# Tuning a minibinder against a TerB family protein

The target is a TerB family tellurite resistance protein from Bacteroidales, possibly a single domain of it.

Target sequence: MNGKLSYSNEDDKCYGATGMAIGLMVFNGEDMLDSMNLDANPGAIMDMRDMFYFNGNPGLSAKSAWQRIKANYGLTVAMLISNVMCRSMVLDRSSVSAEMRQRIYEVVAEEGRESCGLDDDEISRIFNQEYTVLFRVFNHTGVHGIVHDFADTFKRRRIMSRLEILEALRALSTL

The site is mostly helical, with adjoining loops, and combines hydrophobic patches with several glutamates. The binder is a 64-residue miniprotein with three helices.

Starting design: MTKEQEEKIKKIIEKLKKLIDDPSSGFDEETLKDLKRIYNYYVSRLKKGVSNMLDYLQKKLFGD

All structures and binding outcomes here are a model's predictions, not measurements.

## I9V/R45A

The predicted effect of I9V/R45A is negative relative to the starting design. Val9 in helix 1 still rests on target Phe54, but Ala45 in helix 2 gives up the arginine's salt bridge to target Glu111 and hydrogen bond to Ser115. Both side chains shrink, and either could be responsible.

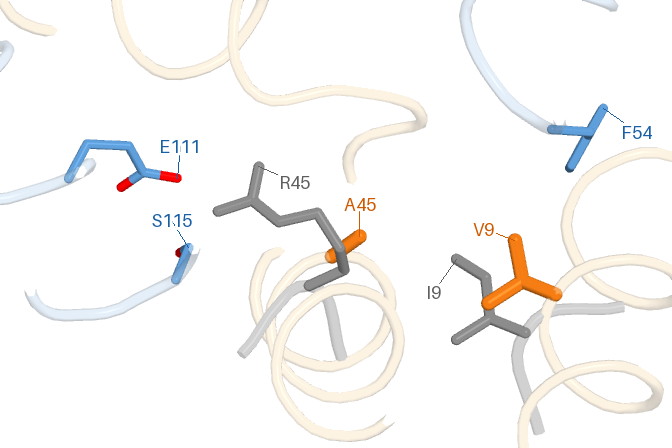
R45A and I9V near target Phe54, Glu111 and Ser115, with old side chains gray, new ones orange and target residues blue. Throughout, dashed lines are the polar contacts of just the one model drawn; the text counts only contacts that most of the models share.

## Q5W/I38Y/S44H

Q5W/I38Y/S44H is expected to reduce affinity sharply. Trp5 and His44 extend their reach to target Tyr53 and Glu114, respectively. Tyr38, in helix 2, abandons target Ala62 and Trp66 and hydrogen-bonds to the Gly56 backbone, which binder Tyr42 lets go. The ring may be too bulky for the isoleucine's place.

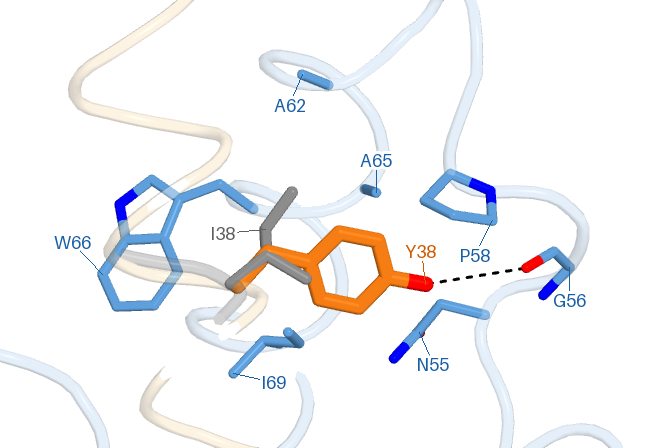
I38Y with target Gly56, Pro58, Ala62, Trp66 and Ile69.

## L35F/S44V

With L35F/S44V the binder is more likely to bind, by the model, and this candidate becomes the running best. Both changes lie in helix 2. Phe35 packs against target Ala62 as leucine did, while Val44 loses the serine's hydrogen bond to target Ser115. The contacts do not explain the gain, though a larger nonpolar surface might.

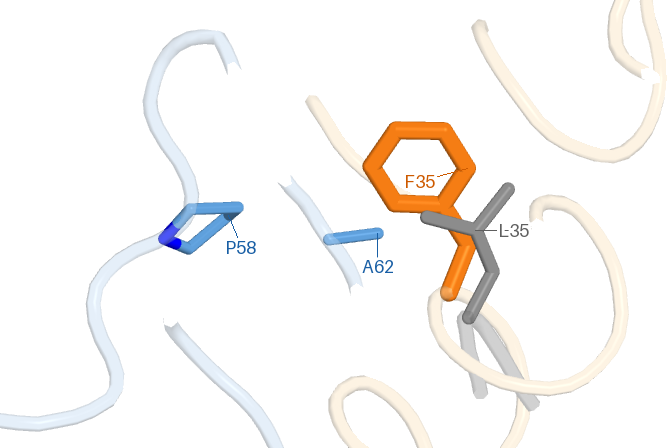
L35F beside target Pro58 and Ala62.

## K8M/T31R

K8M/T31R leaves predicted affinity about the same and is not kept. Met8 lies against target Phe54, as the lysine did, and Arg31, like the threonine, only grazes target Ala62.

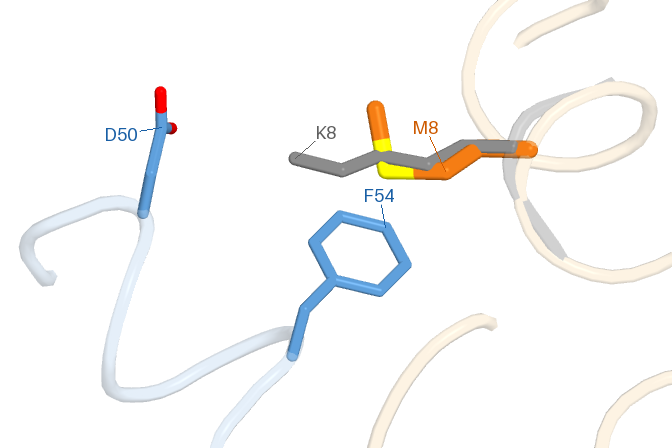
K8M beside target Asp50 and Phe54.

## R37F/L54M

For R37F/L54M, the predicted effect is negative. Phe37 retains the contact with target Trp66. In helix 3, Met54 keeps target Thr76 and Met79 but trades Phe52 for Met20 and Leu80. Branched leucine may fit this hydrophobic pocket better than flexible methionine, though the change is not tested alone.

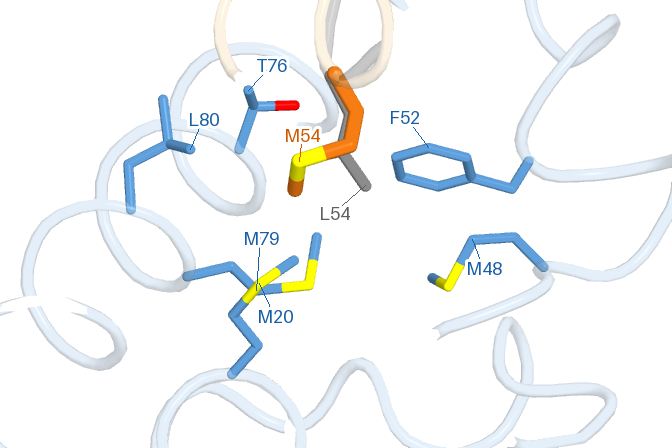
L54M among target Met20, Phe52, Thr76, Met79 and Leu80.

## Y41W/K48R/M53R

Y41W/K48R/M53R makes the candidate far less likely to bind, by the model. Trp41 and Arg48 keep their predecessors' partners. Arg53, in helix 3, adds hydrogen bonds to target Ile69 and Asn72 and a salt bridge to Glu111, but loses Cys116. Burying a charge in the methionine's place may cost more than those bonds repay.

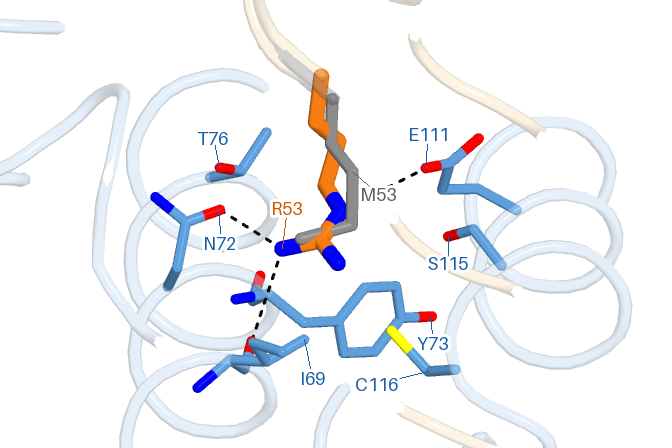
M53R among target Ile69, Asn72, Tyr73, Glu111 and Cys116.

## R45M/S51A/K60Q

R45M/S51A/K60Q is expected to enhance affinity and becomes the running best. Met45 and Gln60 surrender salt bridges to target Glu111 and Glu110, respectively, so neither bridge appears essential. Ala51, in the loop before helix 3, settles onto target Tyr53, and binder Lys15 and Tyr42 gain backbone hydrogen bonds to target Pro58 and Gly56. Better seating against that target loop may outweigh the lost charge pairs.

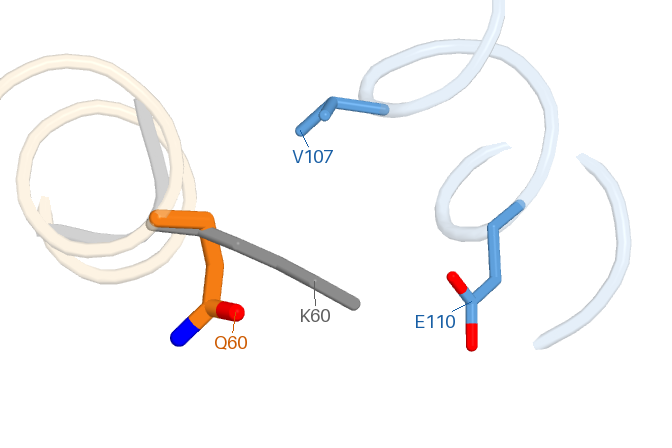
K60Q beside target Val107 and Glu110.

## I12A/I38M/Y42H

The predicted effect of I12A/I38M/Y42H is negative. Ala12 no longer reaches target Asn57, Met38 loses target Pro58, and His42 cannot reproduce the tyrosine's hydrogen bonds to the backbone of target Tyr53 and Gly56. All three changes loosen the hold on the same stretch of target, a plausible shared cause.

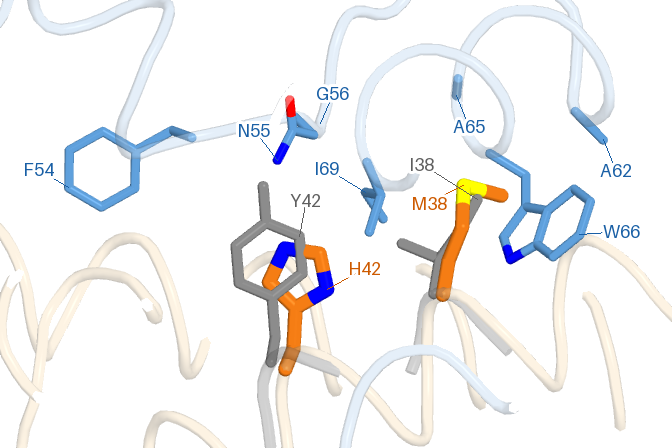
I38M and Y42H near target Gly56, Ala62, Trp66 and Ile69.

## Q5M/K8R/N52S

Q5M/K8R/N52S is more likely to bind, by the model, and takes over as the running best. Met5 spans target Tyr53 and Phe54, where glutamine covered only Phe54. Arg8 preserves the salt bridge that the lysine had by now formed with target Asp50, and Ser52 keeps the loop against target Phe52 and Tyr53. Binder Ile12 also gains target Phe54, so fuller burial of these aromatic rings may be what helps.

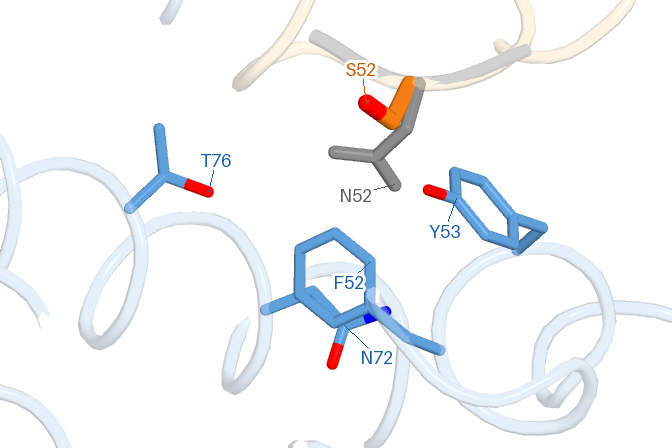
N52S near target Phe52, Tyr53, Asn72 and Thr76.

## R37Q/K48N

R37Q/K48N has an essentially neutral predicted effect and is set aside. Gln37 adds a hydrogen bond to target Trp66, while Asn48 drops the salt bridges to target Glu111 and Glu114. Either the changes offset each other or these interactions matter little.

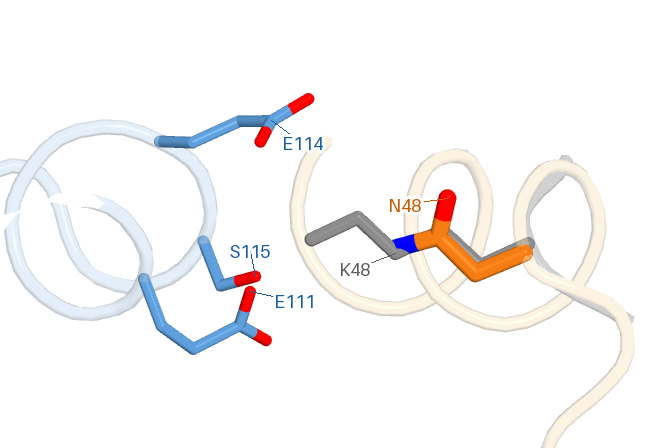
K48N near target Glu111, Glu114 and Ser115.

## R8Y/I38M/N40F

A large reduction in affinity is expected from R8Y/I38M/N40F. Tyr8 cannot form the salt bridge to target Asp50, and Phe40 forfeits the hydrogen bond to the target Glu114 backbone. Met38 keeps the isoleucine's partners. Binder Ile9 and Ile12 both leave target Phe54, suggesting that helix 1 is displaced.

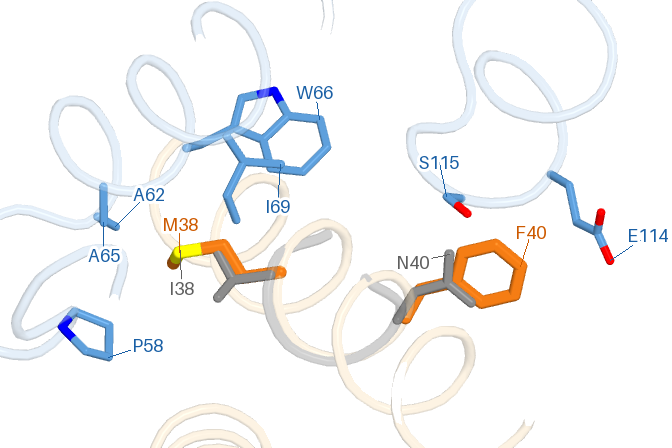
I38M and N40F with target Pro58, Trp66, Ile69, Glu114 and Ser115.

## R8K/V44T

With R8K/V44T, predicted affinity is roughly unchanged, and the running best stays. Both swaps are conservative: Lys8 still pairs with target Asp50, and Thr44, shaped like valine, still leans on target Glu114. Binder Ile9 and Ile12 again leave target Phe54, so that loss alone probably does not explain the previous result.

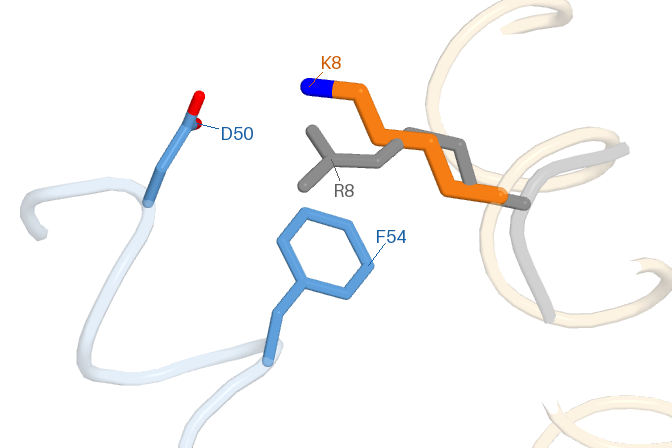
R8K beside target Asp50 and Phe54.

## R37S/Y41W

R37S/Y41W is less likely to bind, by the model. Ser37 still meets target Trp66, and Trp41 still meets target Ile69 and Ser115. Further away, binder Lys15 and Tyr42 lose hydrogen bonds to the target backbone. The larger indole may shift helix 2, consistent with the earlier Y41W candidate, but the serine could contribute.

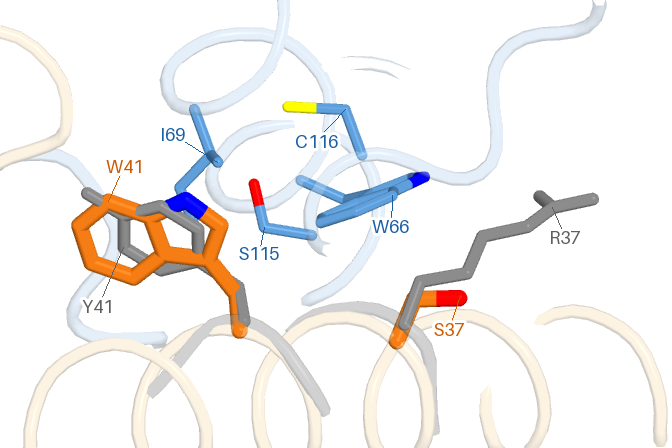
Y41W and R37S near target Trp66, Ile69, Ser115 and Cys116.

## K15R/P23K/R37N

No real change in affinity is expected from K15R/P23K/R37N, which is not carried forward. Arg15, in helix 1, donates hydrogen bonds to target Asn57 and the Pro58 backbone just as lysine does. Loop position 23 stays clear of the target, and Asn37 maintains the contact with target Trp66.

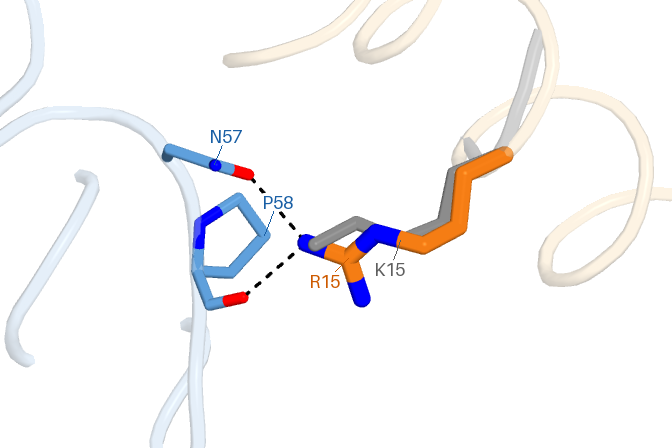
K15R beside target Asn57 and Pro58.

## K15E/D34E/Y42L

K15E/D34E/Y42L has a negative predicted effect. Glu34 keeps target Ala62, Lys63 and Trp66, but Glu15 and Leu42 both lose steady contact with the target. Neither side chain can donate a hydrogen bond, which probably leaves the target loop around Asn57 without its anchors.

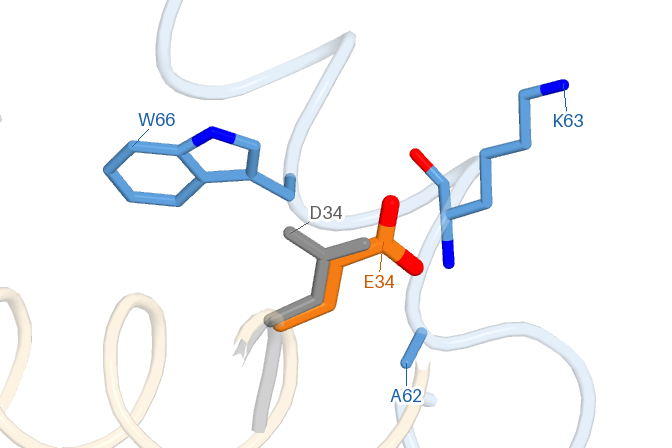
D34E beside target Ala62, Lys63 and Trp66.

## M5Q/Y42A/K48G

M5Q/Y42A/K48G is expected to reduce affinity. Gln5 only brushes target Tyr53, Gly48 loses both glutamate partners, and Ala42 exchanges the tyrosine's backbone hydrogen bonds for contact with target Phe54. Since losing the Lys48 salt bridges was tolerated earlier, positions 5 and 42 are likelier causes, although glycine may also weaken helix 2.

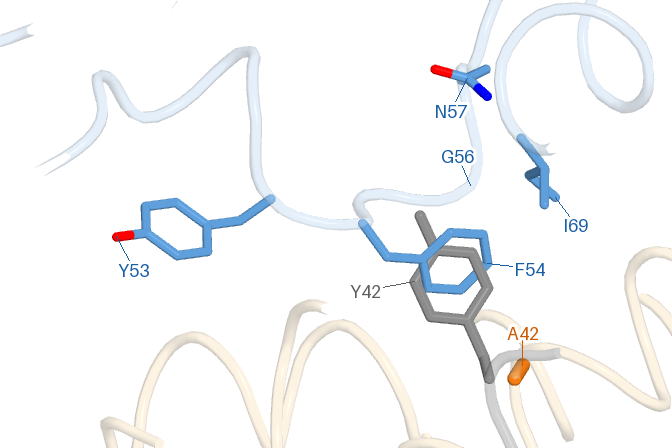
Y42A near target Tyr53, Phe54, Gly56 and Asn57.

## R37L/M53P/K59M

R37L/M53P/K59M is about as likely to bind as the running best, by the model, and does not replace it. Leu37 stays on target Trp66, and position 59 remains off the interface. Pro53 keeps only target Glu111, so the methionine's broad packing seems dispensable. Proline is often tolerated at the start of a helix, as here.

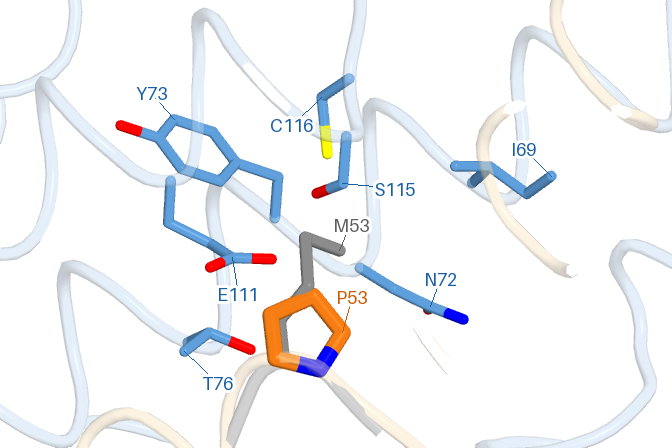
M53P near target Asn72, Tyr73, Glu111, Ser115 and Cys116.

## Y42L/M53R/D55I

The predicted effect of Y42L/M53R/D55I is strongly negative. Ile55 gains packing against target Tyr53, but Leu42 loses the backbone hydrogen bonds, and Arg53 again inserts a charge between target Tyr73 and Glu111. Given the proline result, an intruding arginine seems a likelier problem than a missing methionine.

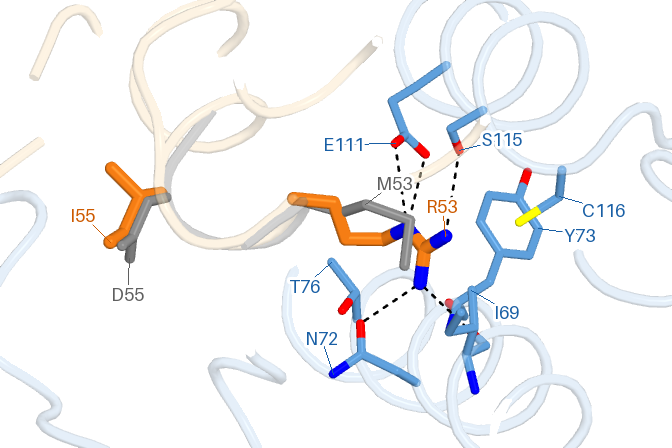
M53R and D55I with target Ile69, Asn72, Tyr73 and Glu111.

## V44E/S52P

V44E/S52P is expected to reduce affinity substantially. Glu44 places a negative charge beside target Glu114, where repulsion is likely. Pro52 loses target Phe52, and neighbouring binder Ala51 leaves target Tyr53, suggesting a distorted loop. The two effects cannot be separated.

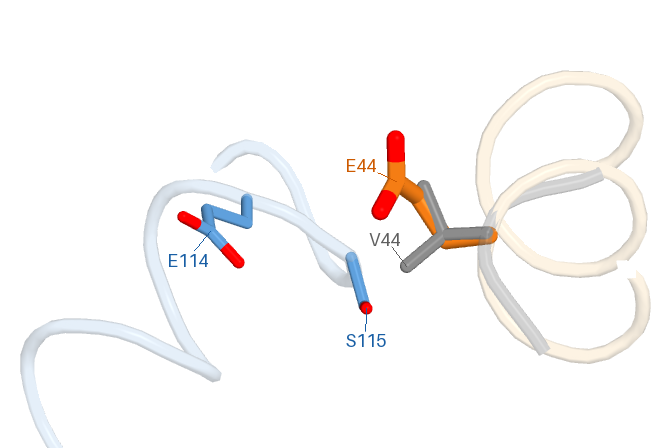
V44E beside target Glu114 and Ser115.

## The final design

The best design overall is the Q5M/K8R/N52S candidate, which also carries L35F/S44V and R45M/S51A/K60Q. By the model, it is far more likely to bind than the starting design, and its interface is predicted with confidence.

Final sequence: MTKEMEERIKKIIEKLKKLIDDPSSGFDEETLKDFKRIYNYYVVMLKKGVASMLDYLQKQLFGD

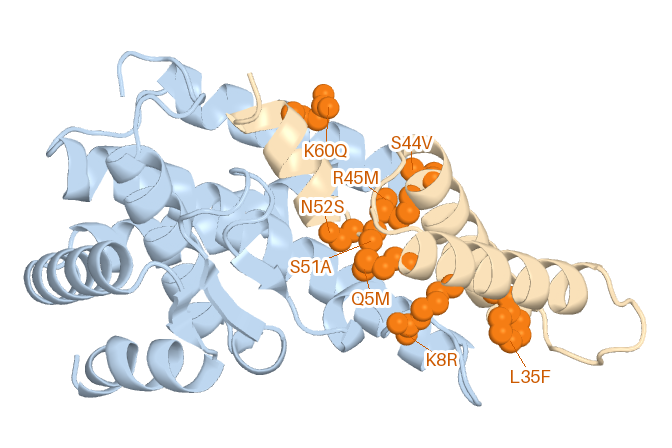
The final complex, with the target pale blue, the binder pale orange and side chains that differ from the start as orange spheres.

## What this target wants

The predictions favor hydrophobic packing supported by hydrogen bonds to the target backbone. In helix 3, binder Leu54, Leu57, Leu61 and Phe62 cover the nonpolar surface around target Met79, Leu80 and Val107, although the last three were never varied. In helix 1, the favored arrangement has Met5 on target Tyr53 and Phe54, with lysine or arginine at 8 for target Asp50 and at 15 for the Asn57–Pro58 loop.

In helix 2, the predictions favor Phe35 and Ile38 against target Ala62, Tyr41 against target Ile69, Tyr42 bonded to the target backbone, and a small neutral residue such as valine or threonine at 44. Position 37 accepts several side chains, and salt bridges from 45, 48 and 60 appear optional.

The changes to avoid, each seen only alongside others, are replacing Ile38 or Tyr42, tryptophan at 41, arginine at 53, and glutamate at 15 or 44.